The binder covers a surface of an Mss4-like protein from Umbelopsis made up of an exposed β-strand edge, a short methionine-bearing helix and several loops rich in charged residues. It is a 67-residue minibinder that lays one of its own strands along that edge, flanked by a loop and a helix.

Target sequence: MAEISKFTAFATPTTDLVDATNNTNLYDILCPRDNCRCLVLRKGAATLVKRDPIKPLDESDVPSTNEHFWHVGDMMDFDNVGFSKTVGDTKFLSCADCDVGPLGYHNIAHQPKEYLISIDCARYRPRN

Starting binder sequence: RRRRSIITIVVKYRRRRNKFGGGTALFFKKEEKGLKKKEKLLLSIVYKIIEYIILNDIPAIIIVIIQ

Predicted starting complex, target first:
Amino acid sequence: MAEISKFTAFATPTTDLVDATNNTNLYDILCPRDNCRCLVLRKGAATLVKRDPIKPLDESDVPSTNEHFWHVGDMMDFDNVGFSKTVGDTKFLSCADCDVGPLGYHNIAHQPKEYLISIDCARYRPRN
Amino acid sequence: RRRRSIITIVVKYRRRRNKFGGGTALFFKKEEKGLKKKEKLLLSIVYKIIEYIILNDIPAIIIVIIQ
């Protein structure tokens, strides 16, 4: 049976989660919520990049401080994703199905357009 | 022969009063089948419209099915 894992289950996530030849995700990227697990990005759909951590929405918000993200250049490459209304220069990404978030962000001023899912805010499942 | 291409796109705004003040869900179910060139061109236009709607916070409900 395919097991769903957090990035910390891998000895070296930044190498273990990517195809060394093209830097794309080796695993399907799923919603982090146990009762959801909807498919966010299919194996091969994104590349791993380093960016600024997710900004807190307010003082009570404690988002991931991880700087590693799954990058897509086209919002249509997601299988399921939710977008917040713009807050400052930022749209926060969430699960389309259960609305959990922030999973990542889109900086509306950044060109070319990019959409980022935190390595920490997702779960990983093998795909054949 | 029967064509096996299936593309479903659902765009749904959410009026809920969450900490973000609402937002837009994008569900994109696709099957890896051959699409005709005309279908790919149509999708590129639809994608630009959907992108505009989402990036400009336009409330909309859109359902696109290509079979």

All structures and binding outcomes described here come from computation, and none has been measured. Each variant is made from, and compared with, the best design so far, called the incumbent.

The first variant, F20Y/T24G/F27Y, leaves predicted binding essentially unchanged. In the binder's loop, Y20 still lies against target L57 and F92, exchanging S84 for P102. On the binder's strand, G24 gives up a backbone hydrogen bond to target F83, while Y27 gains a hydrogen bond to target D99. The pose shifts, and binder R14 loses its salt bridge to that same aspartate. Gains and losses may cancel, and the starting design remains the incumbent.

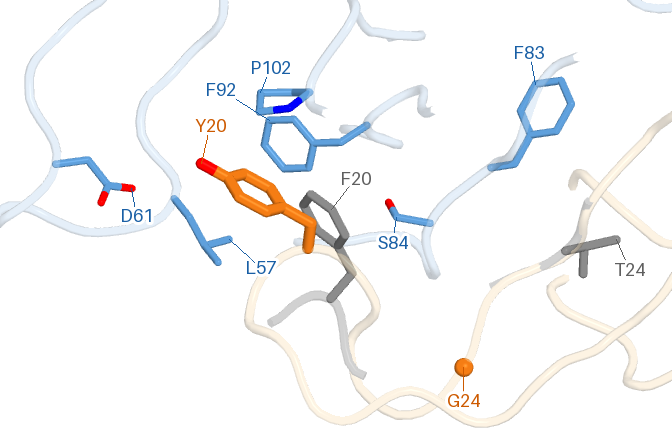
F20Y and T24G near target L57, F83, S84 and F92, with old side chains in gray, new ones in orange and target residues in blue. Throughout, dashed lines are the polar contacts of just the one model drawn; the text counts only contacts that most of the models share.

R16M/F27I/E32M also makes no appreciable difference in silico and is not kept. Binder M16 stays beside target D99 but cannot form the arginine's salt bridge, and I27 only grazes target A96 and D97, where the phenylalanine rested. Binder position 32 makes no lasting contact either way. New hydrogen bonds from binder R17 and N18 to target D99 may compensate.

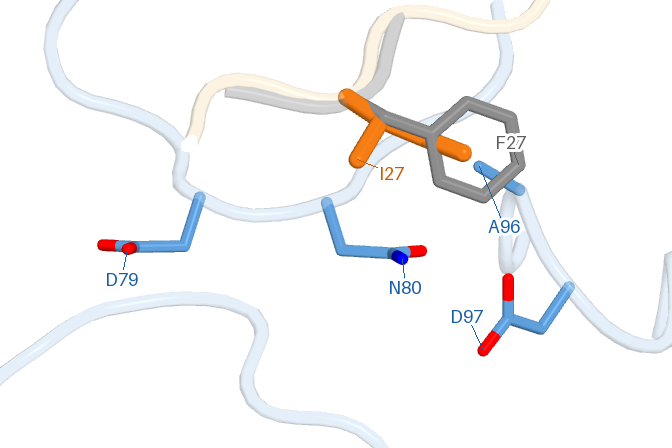
F27I beside target D79, N80, A96 and D97.

G22K/E51L/D57S is predicted to impair binding severely. The variant cannot be placed reliably on the target, so only the old contacts offer clues. Binder G22 shares a backbone hydrogen bond with target K85, E51 lies against target M75 and K113, and D57 forms a salt bridge with target K91. Losing the glycine's flexibility or the aspartate's charge could each be costly.

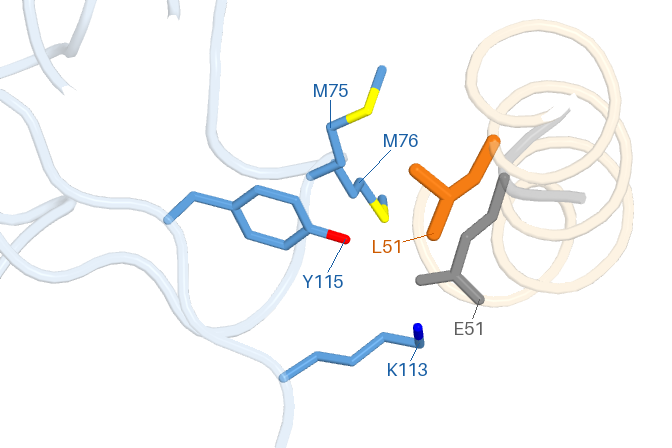
E51L with target M75, M76, K113 and Y115.

With R14W/F20Y/F27L, predicted binding is reduced. Binder R14 engages the backbone of target A96 and the charge of D99, whereas tryptophan finds no lasting partner. Binder Y20 stays against target L57 and F92, and L27 moves from target A96 and D97 to the hydrophobic patch of M75, M76, V81 and F83. The arginine's contacts also vanish in the first variant without a net penalty, so their loss is an incomplete explanation.

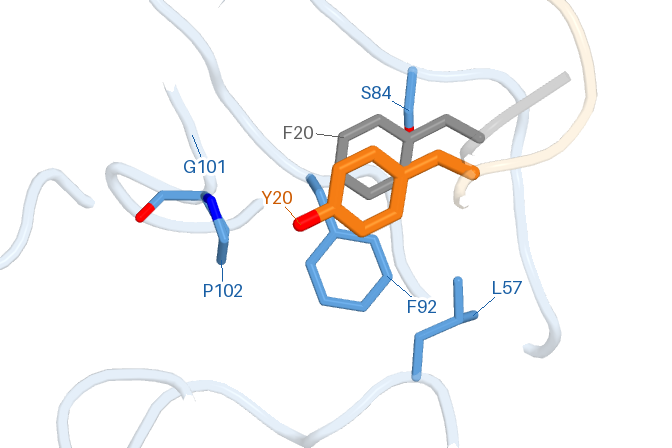
F20Y among target L57, S84, F92 and P102.

F20Y/L26Y/E51K is a better predicted binder and becomes the incumbent. On the binder's helix, E51 puts a negative charge near target D74, and lysine turns that likely repulsion into a salt bridge while touching target M75 and M76. Binder Y20 keeps the phenylalanine's partners. Binder Y26 leaves the hydrophobic patch that leucine occupied, rests on target A96 and hydrogen-bonds to D99.

The binder's strand has slipped by one residue, so F27 now fills the patch. Because side chains alternate between the faces of a strand, such a change of register gives them new surroundings. The charge reversal is an appealing reason for the gain, but no variant separates it from the other edits.

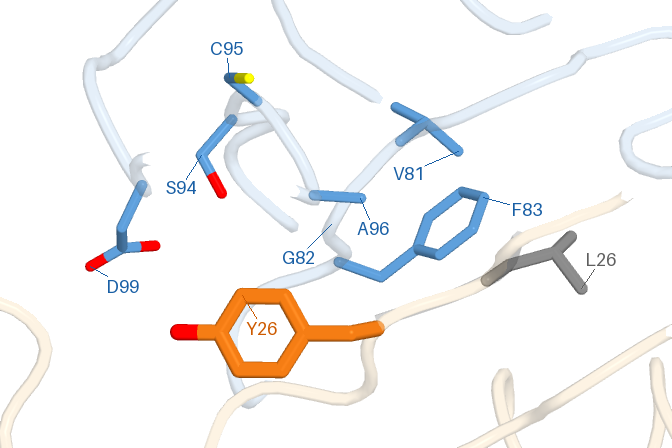
L26Y with target V81, F83, A96 and D99.

Y20W/A25V/I54V underperforms this new incumbent in silico. Binder W20 retains target L57, S84 and F92 and also reaches L93, S94, G101 and P102. Binder V25 keeps its backbone bond to target F83, and V54 keeps the isoleucine's partners. The contacts do not explain the loss, but they show that touching more of the target need not help.

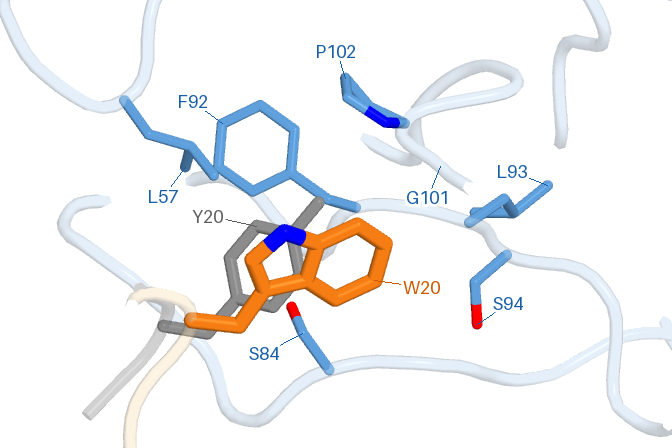
Y20W among target L57, S84, F92, L93, S94 and P102.

Predicted binding falls sharply with Y20F/F27Y/L55A. Binder F27 nestles against target M76, F78 and V81 and pairs with the V81 backbone, but Y27 scarcely reaches V81. A hydroxyl may be unwelcome while this position faces the hydrophobic patch. Shortening binder L55 to alanine also removes contact with target M75 and K113, whereas F20 keeps the tyrosine's neighbors.

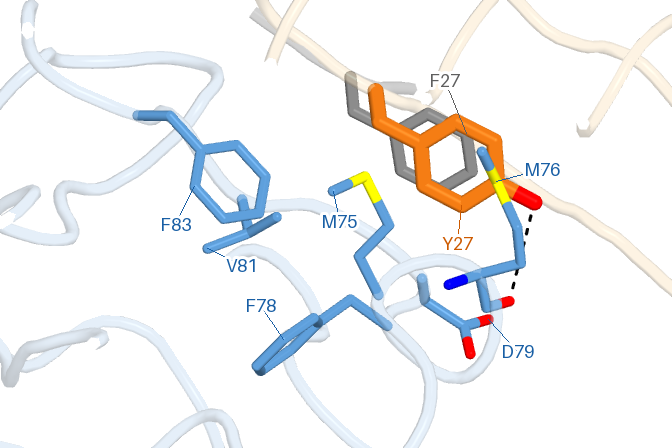
F27Y with target M75, M76, F78, V81 and F83.

Y26F/E31K/Y47V is predicted to destabilize the complex. Without its hydroxyl, binder residue 26 cannot make the same hydrogen bond to target D99, and in a shifted pose it pairs with the backbone of target F83. Binder G23 loses its backbone bond to target K85. Binder position 31 is peripheral and V47 still touches target M76, so one plausible reading is that the hydroxyl helps hold the strand in place.

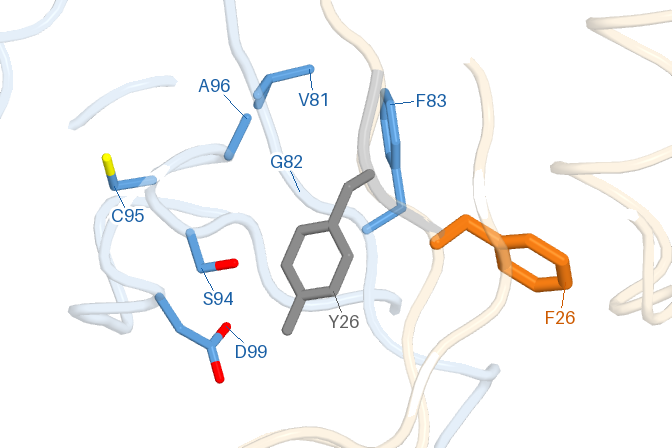
Y26F near target F83, S94, A96 and D99.

R1Q/Y20F/Y26L is likewise a poorer predicted binder. Binder position 1 has no persistent contact, and the other edits restore starting residues while leaving K51 in place. Binder F20 trades target L57 for P102, and L26 touches target A96 but loses D99, as does the salt bridge from binder R16. This suggests that one or both tyrosines contribute to the incumbent's advantage.

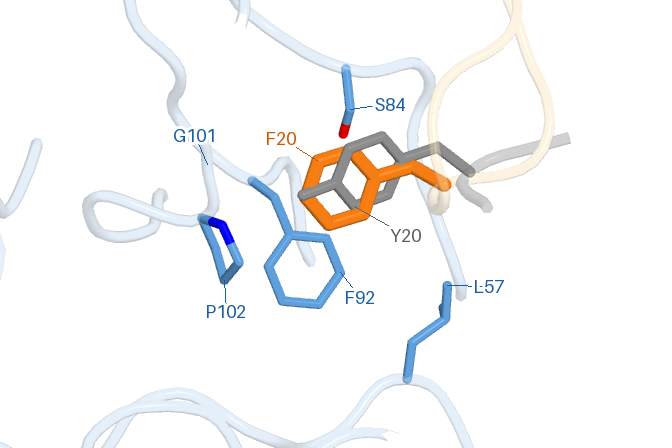
Y20F among target L57, S84, F92 and P102.

K19N/G21E/D57Q greatly reduces predicted binding. Binder N19 loses the lysine's salt bridge to target D61. Binder Q57 finds the backbone of target S84 but gives up the aspartate's hydrogen bonds to T86 and its salt bridge to K91. Binder residue 21 only brushes target K85 before and after. Neutral amides appear to be poor substitutes for these paired charges, although replacing the loop glycine may also matter.

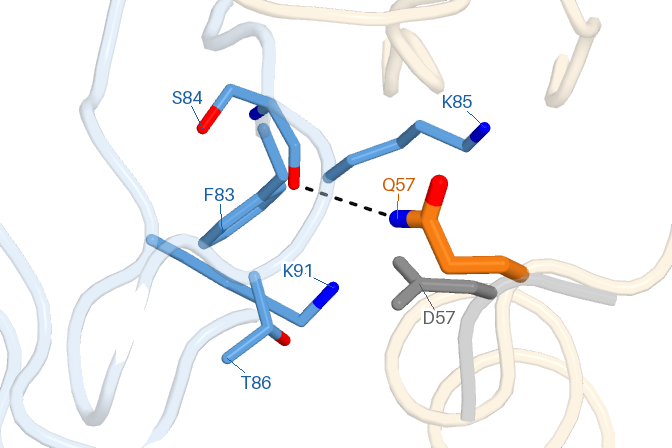
D57Q beside target S84, K85, T86 and K91.

T24V/K29L/Y47W also underperforms by a wide margin in silico. Binder T24 fits along target G82, F83 and S84, and K29 hydrogen-bonds to the backbones of target M76 and D79. Their hydrophobic replacements make only glancing contact, while W47 remains on target M76. Binder G23 also loses its bond to target K85, so the strand seems to loosen at both ends, even though binder R14 regains its salt bridge.

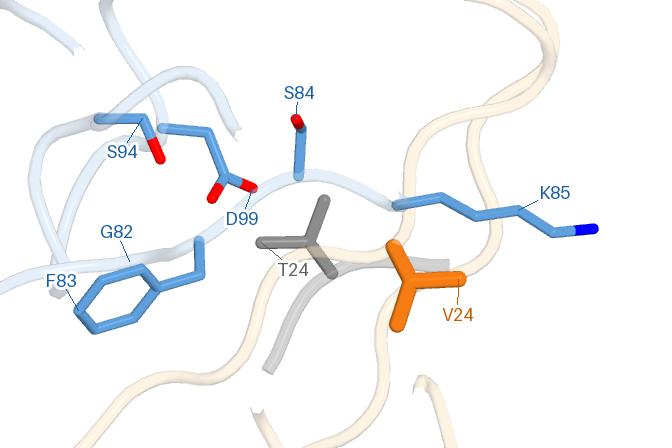
T24V alongside target G82, F83, S84 and K85.

Y20L/I50H/I54L is predicted to destabilize the complex severely. No trustworthy bound arrangement emerges, leaving the new contacts unknown. The edits remove the binder's aromatic ring from target L57 and F92, put a polar histidine where isoleucine met target M76, and reshape the side chain over target M75 and F83. Any of these could spoil the hydrophobic fit.

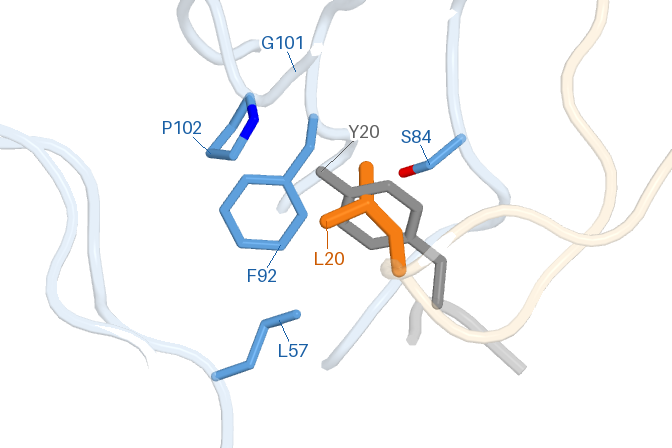
Y20L with target L57, S84, F92 and P102.

T24G/F27Y/L55E improves predicted binding, and all three edits are carried forward. Binder E55 preserves contact with target M75 and adds hydrogen bonds to H106 and Y115, which a leucine side chain cannot make. The binder's strand slips again: G24 pairs with the backbone of target K85, F28 takes over the hydrophobic patch, and Y27 lies on target A96 with a hydrogen bond to D99.

F27Y has now appeared in neutral, much poorer and improved variants, which suggests that its value depends on the surface it faces and the edits around it. Both variants that bring Y27 to target D99 also carry T24G, so glycine may ease the shift, though no single edit can be credited.

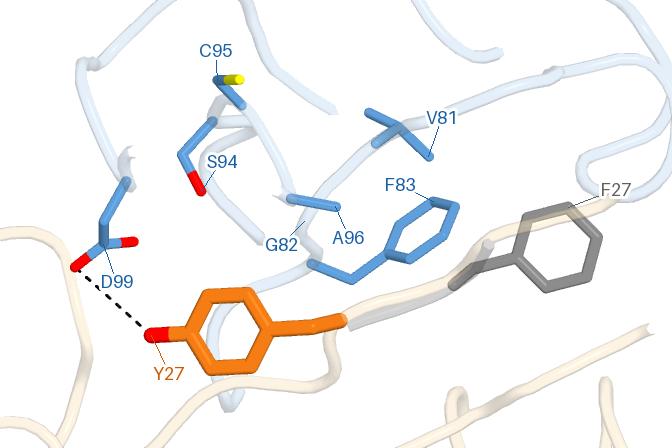
F27Y with target V81, F83, S94, A96 and D99.

G22Q/A25P/D57L is a far poorer predicted binder than the new incumbent. Its position on the target is too uncertain to interpret. Proline lacks a backbone NH and often disrupts strands, and leucine at binder position 57 cannot reproduce the aspartate's polar bonds to target T86 and K91. Either could account for the drop, as could the loss of the loop glycine.

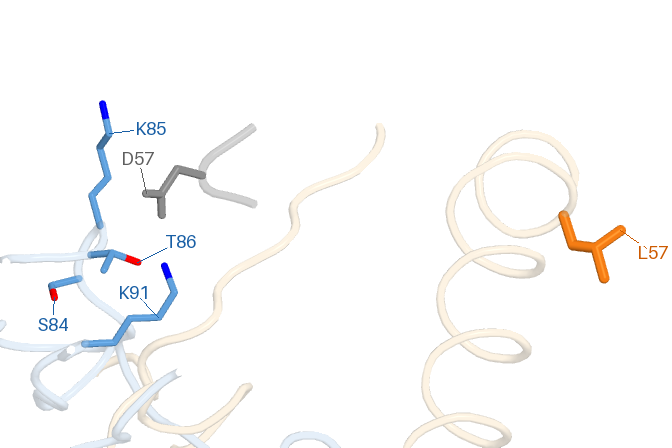
D57L near target S84, K85, T86 and K91, with the variant laid onto the earlier design's pose.

Predicted binding is about the same with I9V/V10T/L41K, and the incumbent stays. Binder positions 9 and 10, on the first strand, and 41, on the helix, have no sustained target contact before or after. That probably explains the tolerance, although binder F28 does lose touch with target F83.

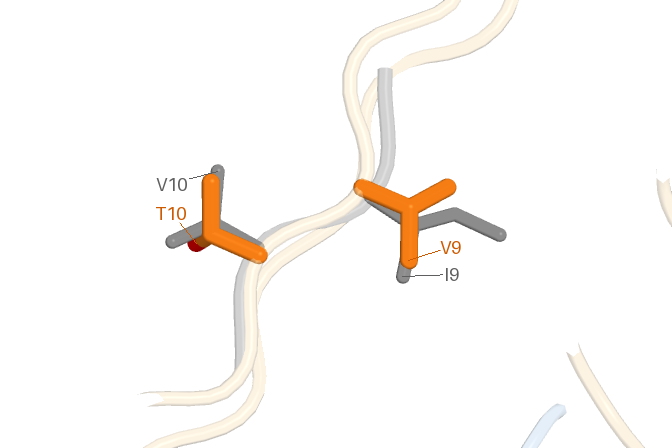
I9V and V10T, with no target residue close enough to be drawn.

K19E/Y20N/A25K is predicted to impair binding. In the incumbent, binder K19 forms salt bridges with target D58 and D61, and Y20 sits among target L57, F92 and P102. Neither replacement keeps hold of the target, as might be expected from presenting an acid to an acidic loop and removing an aromatic ring. Binder K25 gains a hydrogen bond to target S94 and a salt bridge to D99, apparently too little to compensate.

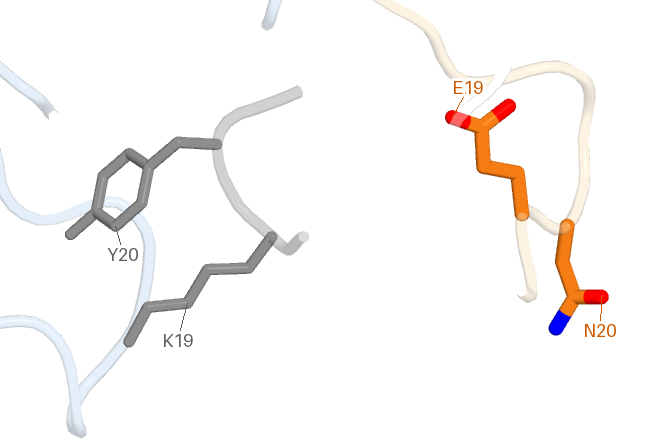
Y20N and K19E, with the old binder laid onto the new pose and no target residue close enough to be drawn.

The best design overall is therefore F20Y/T24G/L26Y/F27Y/E51K/L55E. It outperforms the starting design in silico, and its interface is predicted with confidence.

Final binder sequence: RRRRSIITIVVKYRRRRNKYGGGGAYYFKKEEKGLKKKEKLLLSIVYKIIKYIIENDIPAIIIVIIQ

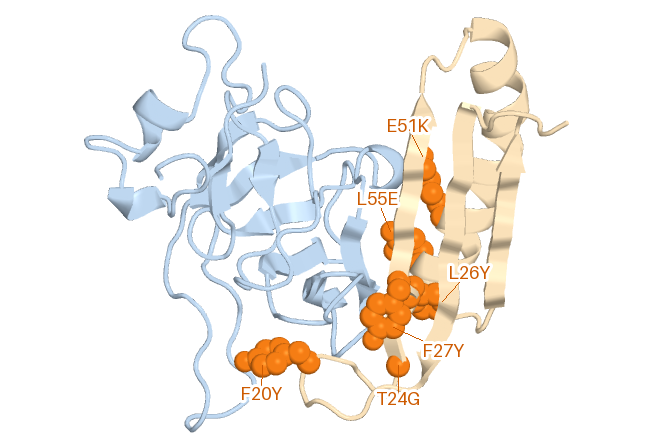
The whole final complex, with the target in pale blue, the binder in pale orange and side chains that differ from the start as orange spheres.

Against this target, the predictions favor a binder strand that pairs with the exposed backbone from D79 to K85, here through binder residues 24, 26, 28 and 30. That strand should present a nonpolar side chain, such as F28, to target M76, F78, V81 and F83, and a tyrosine, such as Y27, to target A96 and D99. Because the register can slip, these preferences belong to sites on the target more than to fixed binder positions.

In the binder's loop, the models favor a positive residue at 19 for target D58 and D61, tyrosine at 20 for target L57 and F92, and glycines just after it. On the helix, they favor hydrophobic contact from positions 47, 50 and 54 with the target's M75 and M76, lysine at 51 opposite target D74, and glutamate at 55 for target H106 and Y115. Just beyond, aspartate at 57 suits target T86 and K91, and every variant that replaces it fares far worse in silico.

Since the edits come in groups, the cautions remain inferences. The predictions argue against removing paired charges, stiffening the glycine-rich loop, putting proline in the pairing strand, pointing polar groups into the hydrophobic patch, and adding bulk merely to touch more of the target.